Interviewer: What surface does this minibinder cover on its target, an HNH nuclease domain-containing protein from Alphaproteobacteria?

The target sequence is: MTARSAYHHLYNLSAWRRRLRPEHLAREPLCRACLRRGIVNDGTLTASGTRQGNPKRCRLVVDHVIPHRGDPALFLDPGNLQTLCPDDHDQNKQRLEARGFSEERGADGWPVDPQHPANR

The starting binder is: MTYIEAYIVSVLGSVELRAEDVIEFLEEYAKHKGVNVKVRLLGSELVKREPDYSLYLLVFQVEVQ

Co-folded model of the target and the binder:
Amino acid sequence: MTARSAYHHLYNLSAWRRRLRPEHLAREPLCRACLRRGIVNDGTLTASGTRQGNPKRCRLVVDHVIPHRGDPALFLDPGNLQTLCPDDHDQNKQRLEARGFSEERGADGWPVDPQHPANR
Amino acid sequence: MTYIEAYIVSVLGSVELRAEDVIEFLEEYAKHKGVNVKVRLLGSELVKREPDYSLYLLVFQVEVQ
């Protein structure tokens, strides 16, 4: 999480700190993006599968799949969460920042973000 | 000023509907913008039941303090 997020303050909510984040980590304890690449990353590896040498990056991030954009229905939806390592989280944020929407697709292969051009 | 906010929320499996979480969210979001509000739930309605999740319509009254 960066200090520049317009929504940083929402991650101090009790619902996030005490329920949403810890419950999601219990359900999904590995970086999802790494797992798609065949890498089992519990927060101790870089996105390329090497040992993470920076202690401050030996962690997992819980992030929203569909950017919530201040919508409580999207923010508080436990089905709208994913676990990422810091490298994949940074990459995802860079892509979102550049595009304005998420490229993530659901099980049917269709983009999940309402702002995706295919859903406009 | 008093207005209505309505949301369709998804609840996974047996997870209980948590209107309090939406109230906390709305009050904090407004406070961050410099507005104090009091939020209360007016009603809830099951909209759709699926094997893995349920959709609820939640309706809130928002009163600017």

Designer: It covers a mostly helical patch formed by two stretches of the target. One includes H9, L10, L13, S14, A15 and R19, and the other runs from G70 to P78. The binder lays its first helix across both, while its first strand and a loop meet the second stretch. The structures and all effects on binding are computed rather than measured, and each verdict reflects how a structure prediction model rates the interface.

Interviewer: What happens with the binder mutation E24→A?

Designer: The variant is predicted to bind far more weakly than the starting design. E24, on the binder's helix, rests against target L13 and hydrogen bonds to the backbone of target S14. Alanine is short and cannot make that side-chain bond, which may be why the model no longer places the binder reliably.

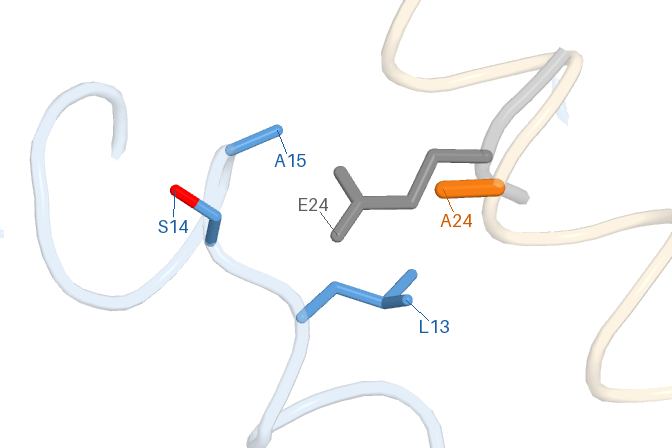
E24→A is overlaid on the earlier pose near target L13, S14 and A15, with the old side chain gray, the new one orange and target residues blue. Throughout, dashed lines are the polar contacts of just the one model drawn; only those that persist from model to model count as bonds in the text.

Interviewer: And next door, F25→Y?

Designer: It is about level by the score, so the starting design stays. Binder F25 sits among target L10, L13, G70, D71, P72 and F75. Tyrosine keeps most of that packing, drops D71 and hydrogen bonds to the G70 backbone. Elsewhere, binder R18 gains a hydrogen bond to the target's L76 backbone, and binder Y29 loses touch with G70. The gains and losses may cancel.

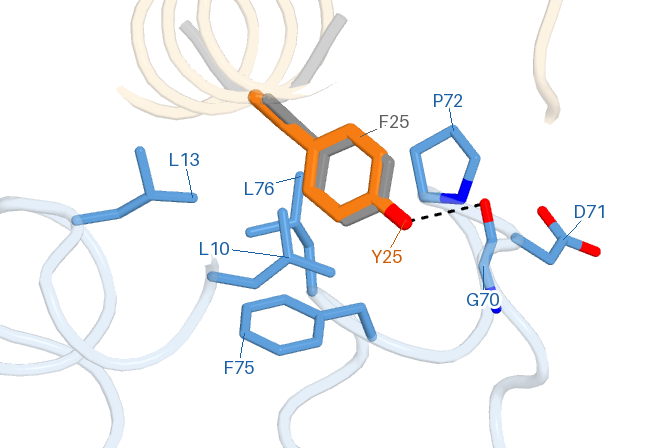
F25→Y is shown among target L10, L13, G70, P72 and F75.

Interviewer: What about D21→G + E24→G?

Designer: That pair is expected to make a much weaker binder. Binder D21 forms a salt bridge with target R19 and touches target A15 and L76. Glycines remove both its side chain and that of E24, and they tend to loosen a helix. No dependable arrangement emerges, and the cost of changing D21 alone is unknown.

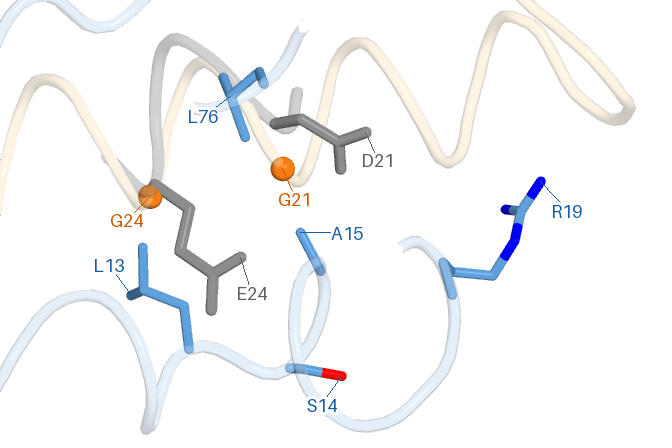
D21→G + E24→G appears with target L13, S14, A15, R19 and L76.

Interviewer: How does E24→H fare?

Designer: By the score it is far inferior, and its placement is uncertain. Histidine can form hydrogen bonds, but its ring differs from glutamate in shape and charge. Taken with the alanine result, this suggests that the target backbone at S14 favors a carboxylate on a flexible arm.

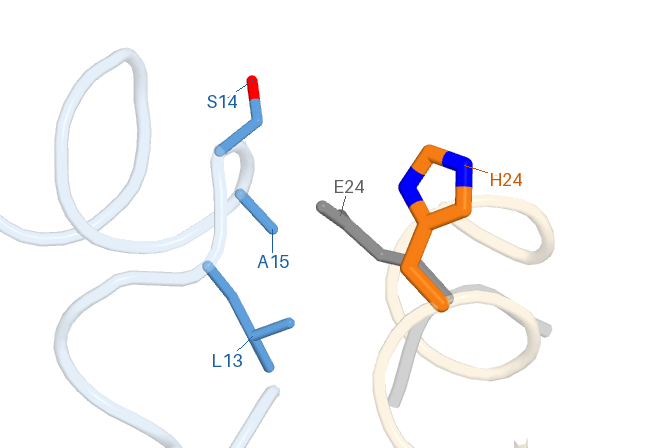
E24→H is laid onto the earlier pose beside target L13, S14 and A15.

Interviewer: What does R18→D + F25→M do?

Designer: Binding is predicted to be much weaker, with no settled position on the target. Binder R18 lies near target R19, so aspartate could in principle relieve repulsion between positive charges. Methionine, though, replaces the broad ring at the center of the interface. Losing that ring is a plausible cause, but the two effects cannot be separated.

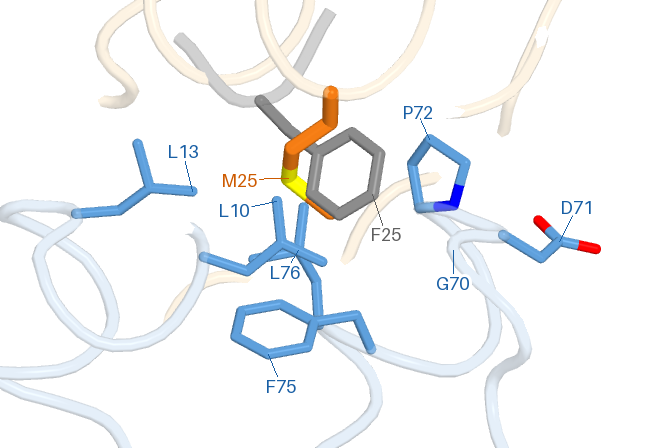
The F25→M mutation is shown with target L10, L13, P72 and F75.

Interviewer: And D21→S + L26→I, both on the helix?

Designer: This variant is inferior by the score, and the model is unsure where it sits. Serine gives up the charge that pairs with target R19. Binder L26 only grazes target P72, but isoleucine branches close to the backbone and suits a helix less well. Either mutation could contribute.

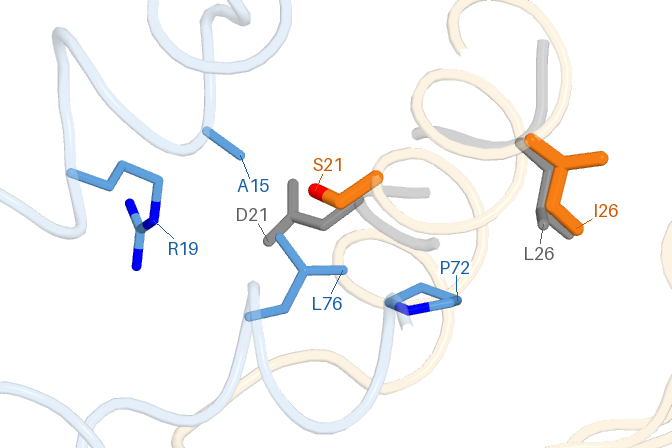
D21→S + L26→I is drawn beside target A15, R19, P72 and L76.

Interviewer: Moving to the binder's first strand, what about V9→W?

Designer: It is expected to be a weaker binder. Valine fits against target A73, whereas the tryptophan variant has no trustworthy docking. The large ring may simply be a poor match for that space.

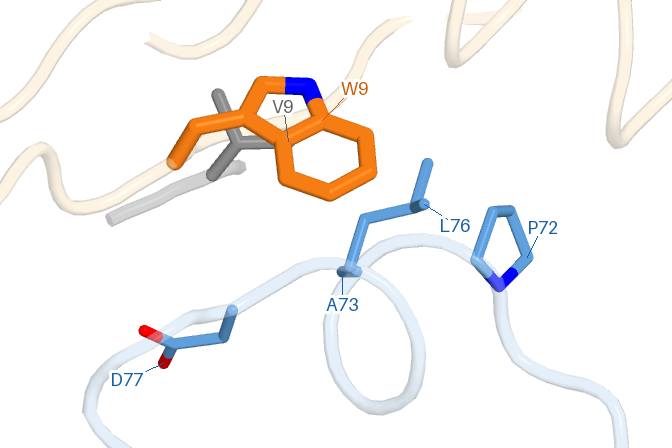
V9→W appears near target P72, A73, L76 and D77.

Interviewer: Back on the helix, how does E28→L compare?

Designer: It is predicted to bind far more weakly than the starting design. Binder E28 lies against target H9 and L13. Leucine might seem a natural partner for L13, yet the model finds no convincing complex. The contacts don't explain this loss.

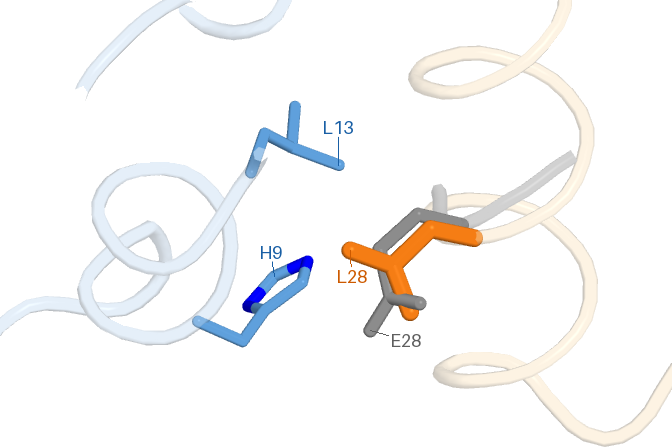
E28→L is superimposed on the earlier pose with target H9 and L13.

Interviewer: What happens with V9→A?

Designer: That variant is far inferior by the score and cannot be placed with confidence. Alanine trims the side chain that meets target A73, and it favors strands less than valine does. Since both smaller and larger replacements lose, this position seems to suit valine's size and shape.

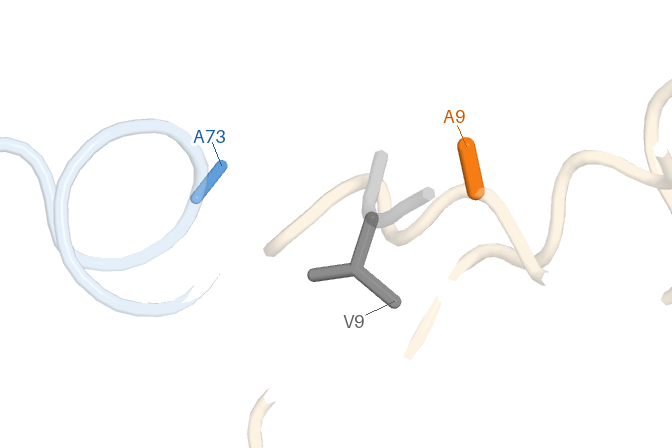
V9→A is overlaid on the earlier pose next to target A73.

Interviewer: And E28→K?

Designer: A much weaker binder is expected. Lysine reverses the charge of a side chain beside target H9 and L13, and no reliable new contacts can be read. Charge reversal cannot be the whole story at this position, because neutral leucine also loses heavily.

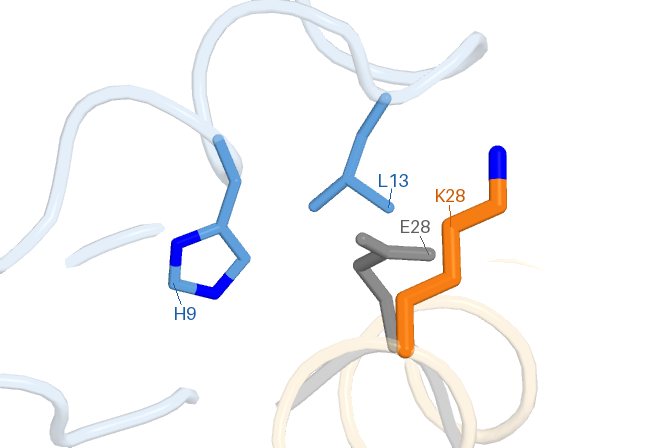
E28→K is shown with target H9 and L13.

Interviewer: What comes of F25→T?

Designer: The prediction is for far weaker binding, with the binder's position unresolved. Threonine is small and polar, and probably cannot fill the space between target L10, L13, P72 and F75. Tyrosine is tolerated here, which points to a need for a large aromatic ring.

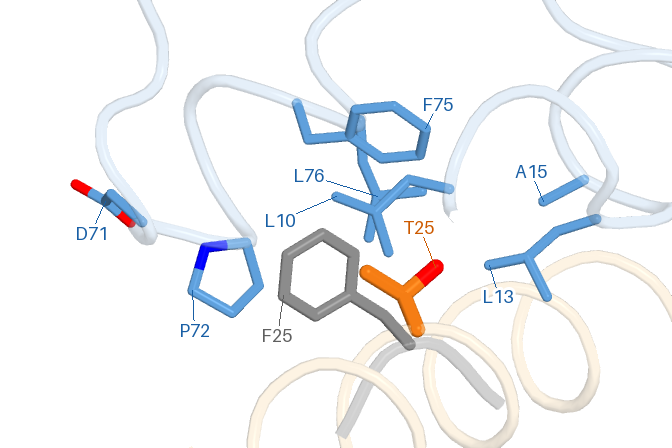
F25→T is drawn among target L10, L13, P72 and F75.

Interviewer: How about S10→A + Y29→D?

Designer: This variant is predicted to bind far more tightly and becomes the best design so far, so both mutations carry forward. On the helix, binder Y29 leans on target Y7, L10 and G70, while aspartate instead hydrogen bonds to target H9. On the strand, binder position 10 only brushes target D77 and P78, before and after. Binder F25 loses contact with target D71, as binder E28 does with H9. The new hydrogen bond is a tempting explanation, but neither mutation is tested alone.

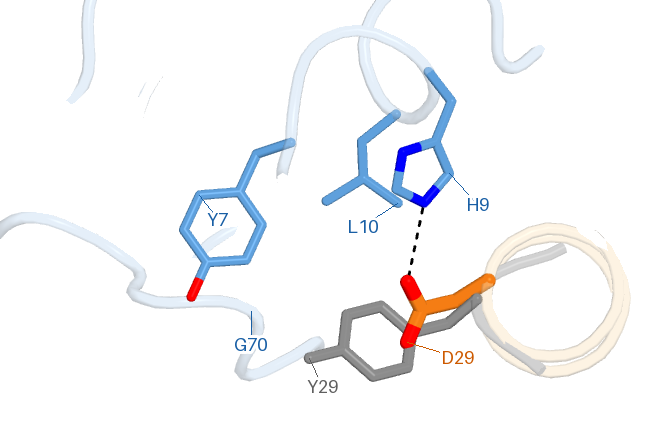
The Y29→D mutation appears with target Y7, H9, L10 and G70.

Interviewer: From that design, what does A10→Y do?

Designer: Predicted binding is essentially unchanged, so alanine stays. Tyrosine reaches far enough to lie against target D77, which alanine hardly meets. Extra contact with that charged loop residue apparently adds little.

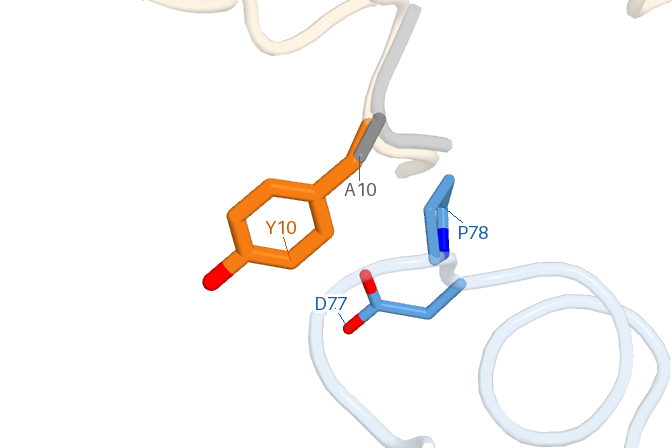
A10→Y is shown beside target D77 and P78.

Interviewer: And F25→A + L26→F?

Designer: The pair is far inferior by the score to the best design so far. Alanine removes the ring nestled among target L10, L13, G70, P72 and F75, and the complex becomes uncertain. The new phenylalanine presumably cannot stand in, since one step along a helix turns a side chain about a hundred degrees. It may also do harm of its own.

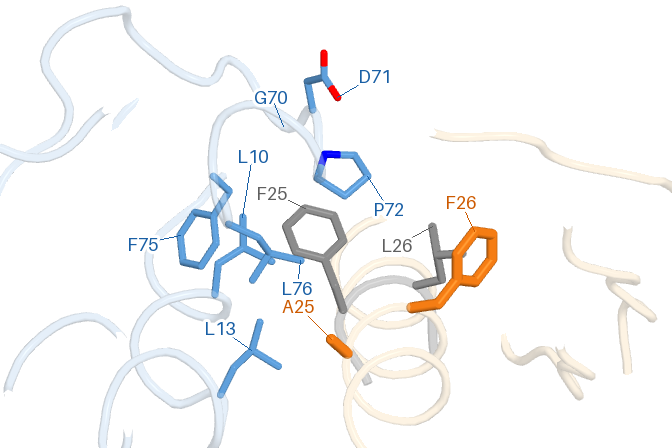
F25→A + L26→F is laid onto the earlier pose among target L10, L13, G70, P72 and F75.

Interviewer: What about A10→I + F25→H?

Designer: It is expected to be a much weaker binder, with no clear docking. Histidine keeps a ring at binder position 25, but a smaller, more polar one for a largely hydrophobic site. Binder position 10 tolerates tyrosine, so suspicion falls on histidine, although isoleucine isn't cleared.

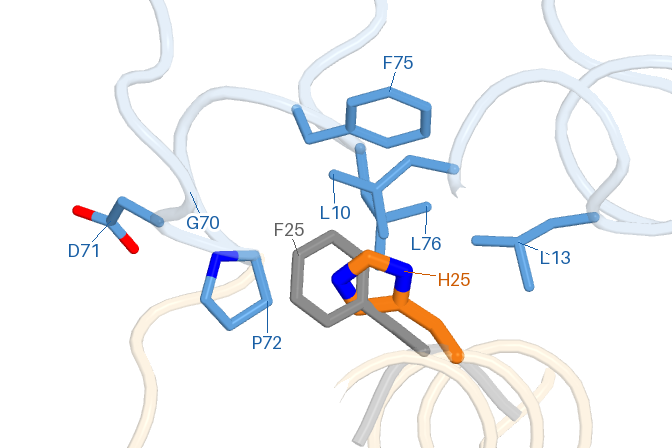
The F25→H mutation is overlaid on the earlier pose with target L10, L13, P72 and F75.

Interviewer: How does D29→K + H32→S turn out?

Designer: This one is predicted to bind far more weakly. Both original helix residues engage target H9, D29 through a hydrogen bond and H32 through packing. A long positive lysine and a small serine probably disrupt that arrangement, though the modelled complex is too doubtful to show how, and the blame can't be divided.

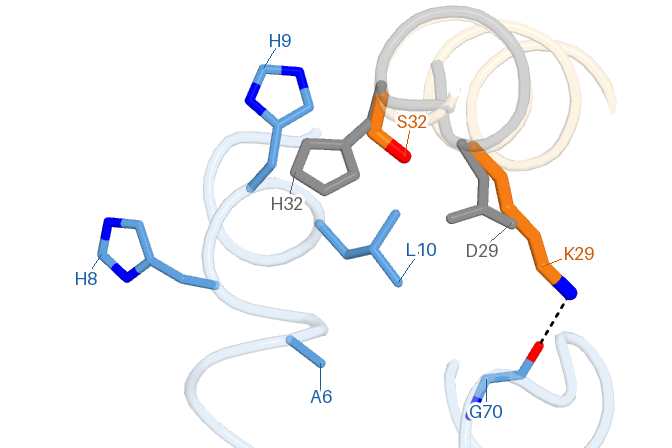
D29→K + H32→S is drawn with target A6, H8, H9, L10 and G70.

Interviewer: What does Y7→F do on the binder's strand?

Designer: It is superior by the score and is kept in the best design so far. Both rings rest on target P72, a common pairing of aromatic side chain and proline. Dropping the hydroxyl may suit that nonpolar contact, but the unchanged partner offers no clear explanation.

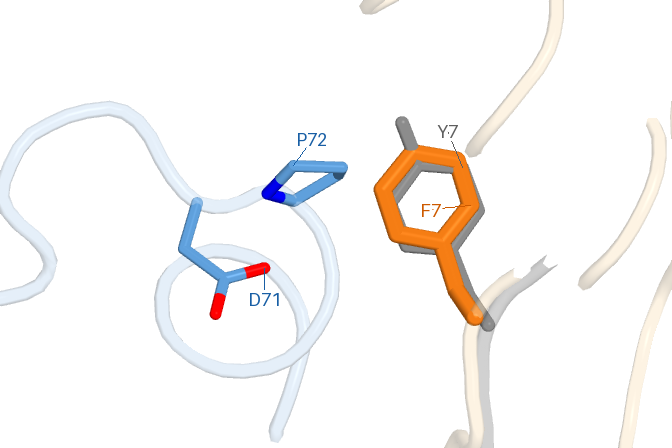
Y7→F appears beside target D71 and P72.

Interviewer: And R18→M + E28→V?

Designer: The variant is expected to be a stronger binder, and both mutations are kept. Going in, binder R18 hydrogen bonds to the backbone of target L76. Methionine packs against that leucine instead, and valine keeps binder position 28 in touch with target L13. Binder V22 also regains contact with L76, and binder D29 picks up target L10. Better hydrophobic packing may account for the gain, but neither mutation earns the credit alone. The earlier leucine at 28 loses in a different background, so shape or neighbors may matter.

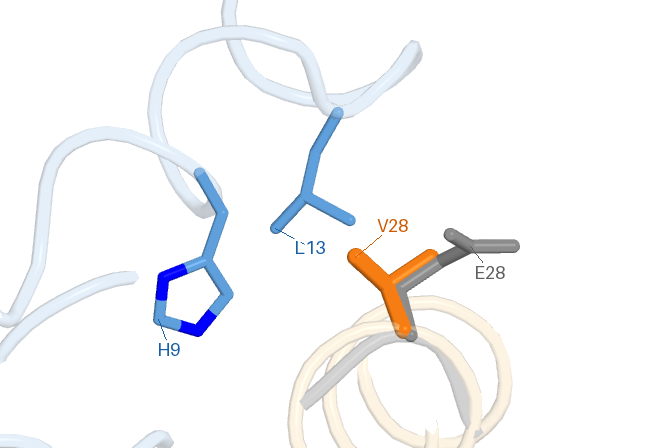
The E28→V mutation is shown with target H9 and L13.

Interviewer: Which design is best overall?

Designer: That one, carrying Y7→F + S10→A + R18→M + E28→V + Y29→D. It is predicted to bind far more tightly than the starting design, and its interface is modelled with confidence.

Its sequence is: MTYIEAFIVAVLGSVELMAEDVIEFLEVDAKHKGVNVKVRLLGSELVKREPDYSLYLLVFQVEVQ

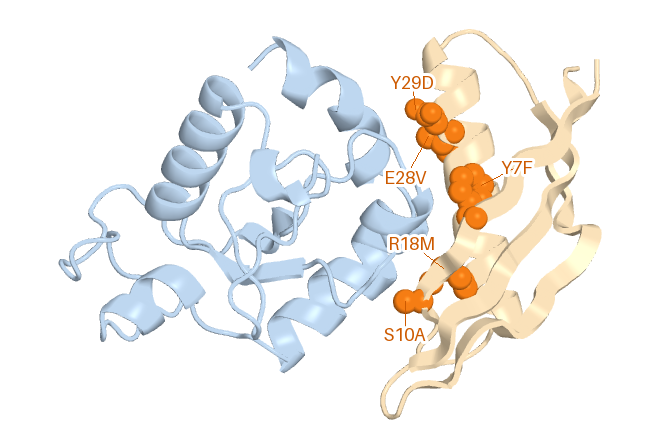
The final complex has the target in pale blue, the binder in pale orange and side chains that differ from the start as orange spheres.

Interviewer: So what does this target want from a binder?

Designer: The predictions favor a helix with a large aromatic ring at position 25, phenylalanine or tyrosine, seated among target L10, L13, P72 and F75. Around it they favor specific polar partners. Binder E24 hydrogen bonds to the target backbone at S14 and, in the final design, A15. Binder D21 pairs with target R19, and binder D29 and H32 engage target H9, though the evidence for these comes from paired mutations.

Nonpolar side chains complete the favored interface: binder F7 on target P72, V9 on target A73, M18 and V22 on target L76, and V28 on target L13. Binder L12 meets target P78 but is never varied, and binder position 10 allows some latitude.

The predictions argue against shrinking the ring at 25, replacing the glutamate at 24, making position 9 much larger or smaller, or stripping away the partners of target R19 and H9. They also caution against treating hydrophobic residues as interchangeable at 28, where valine belongs to the best design but leucine, like lysine, fares badly in the starting one.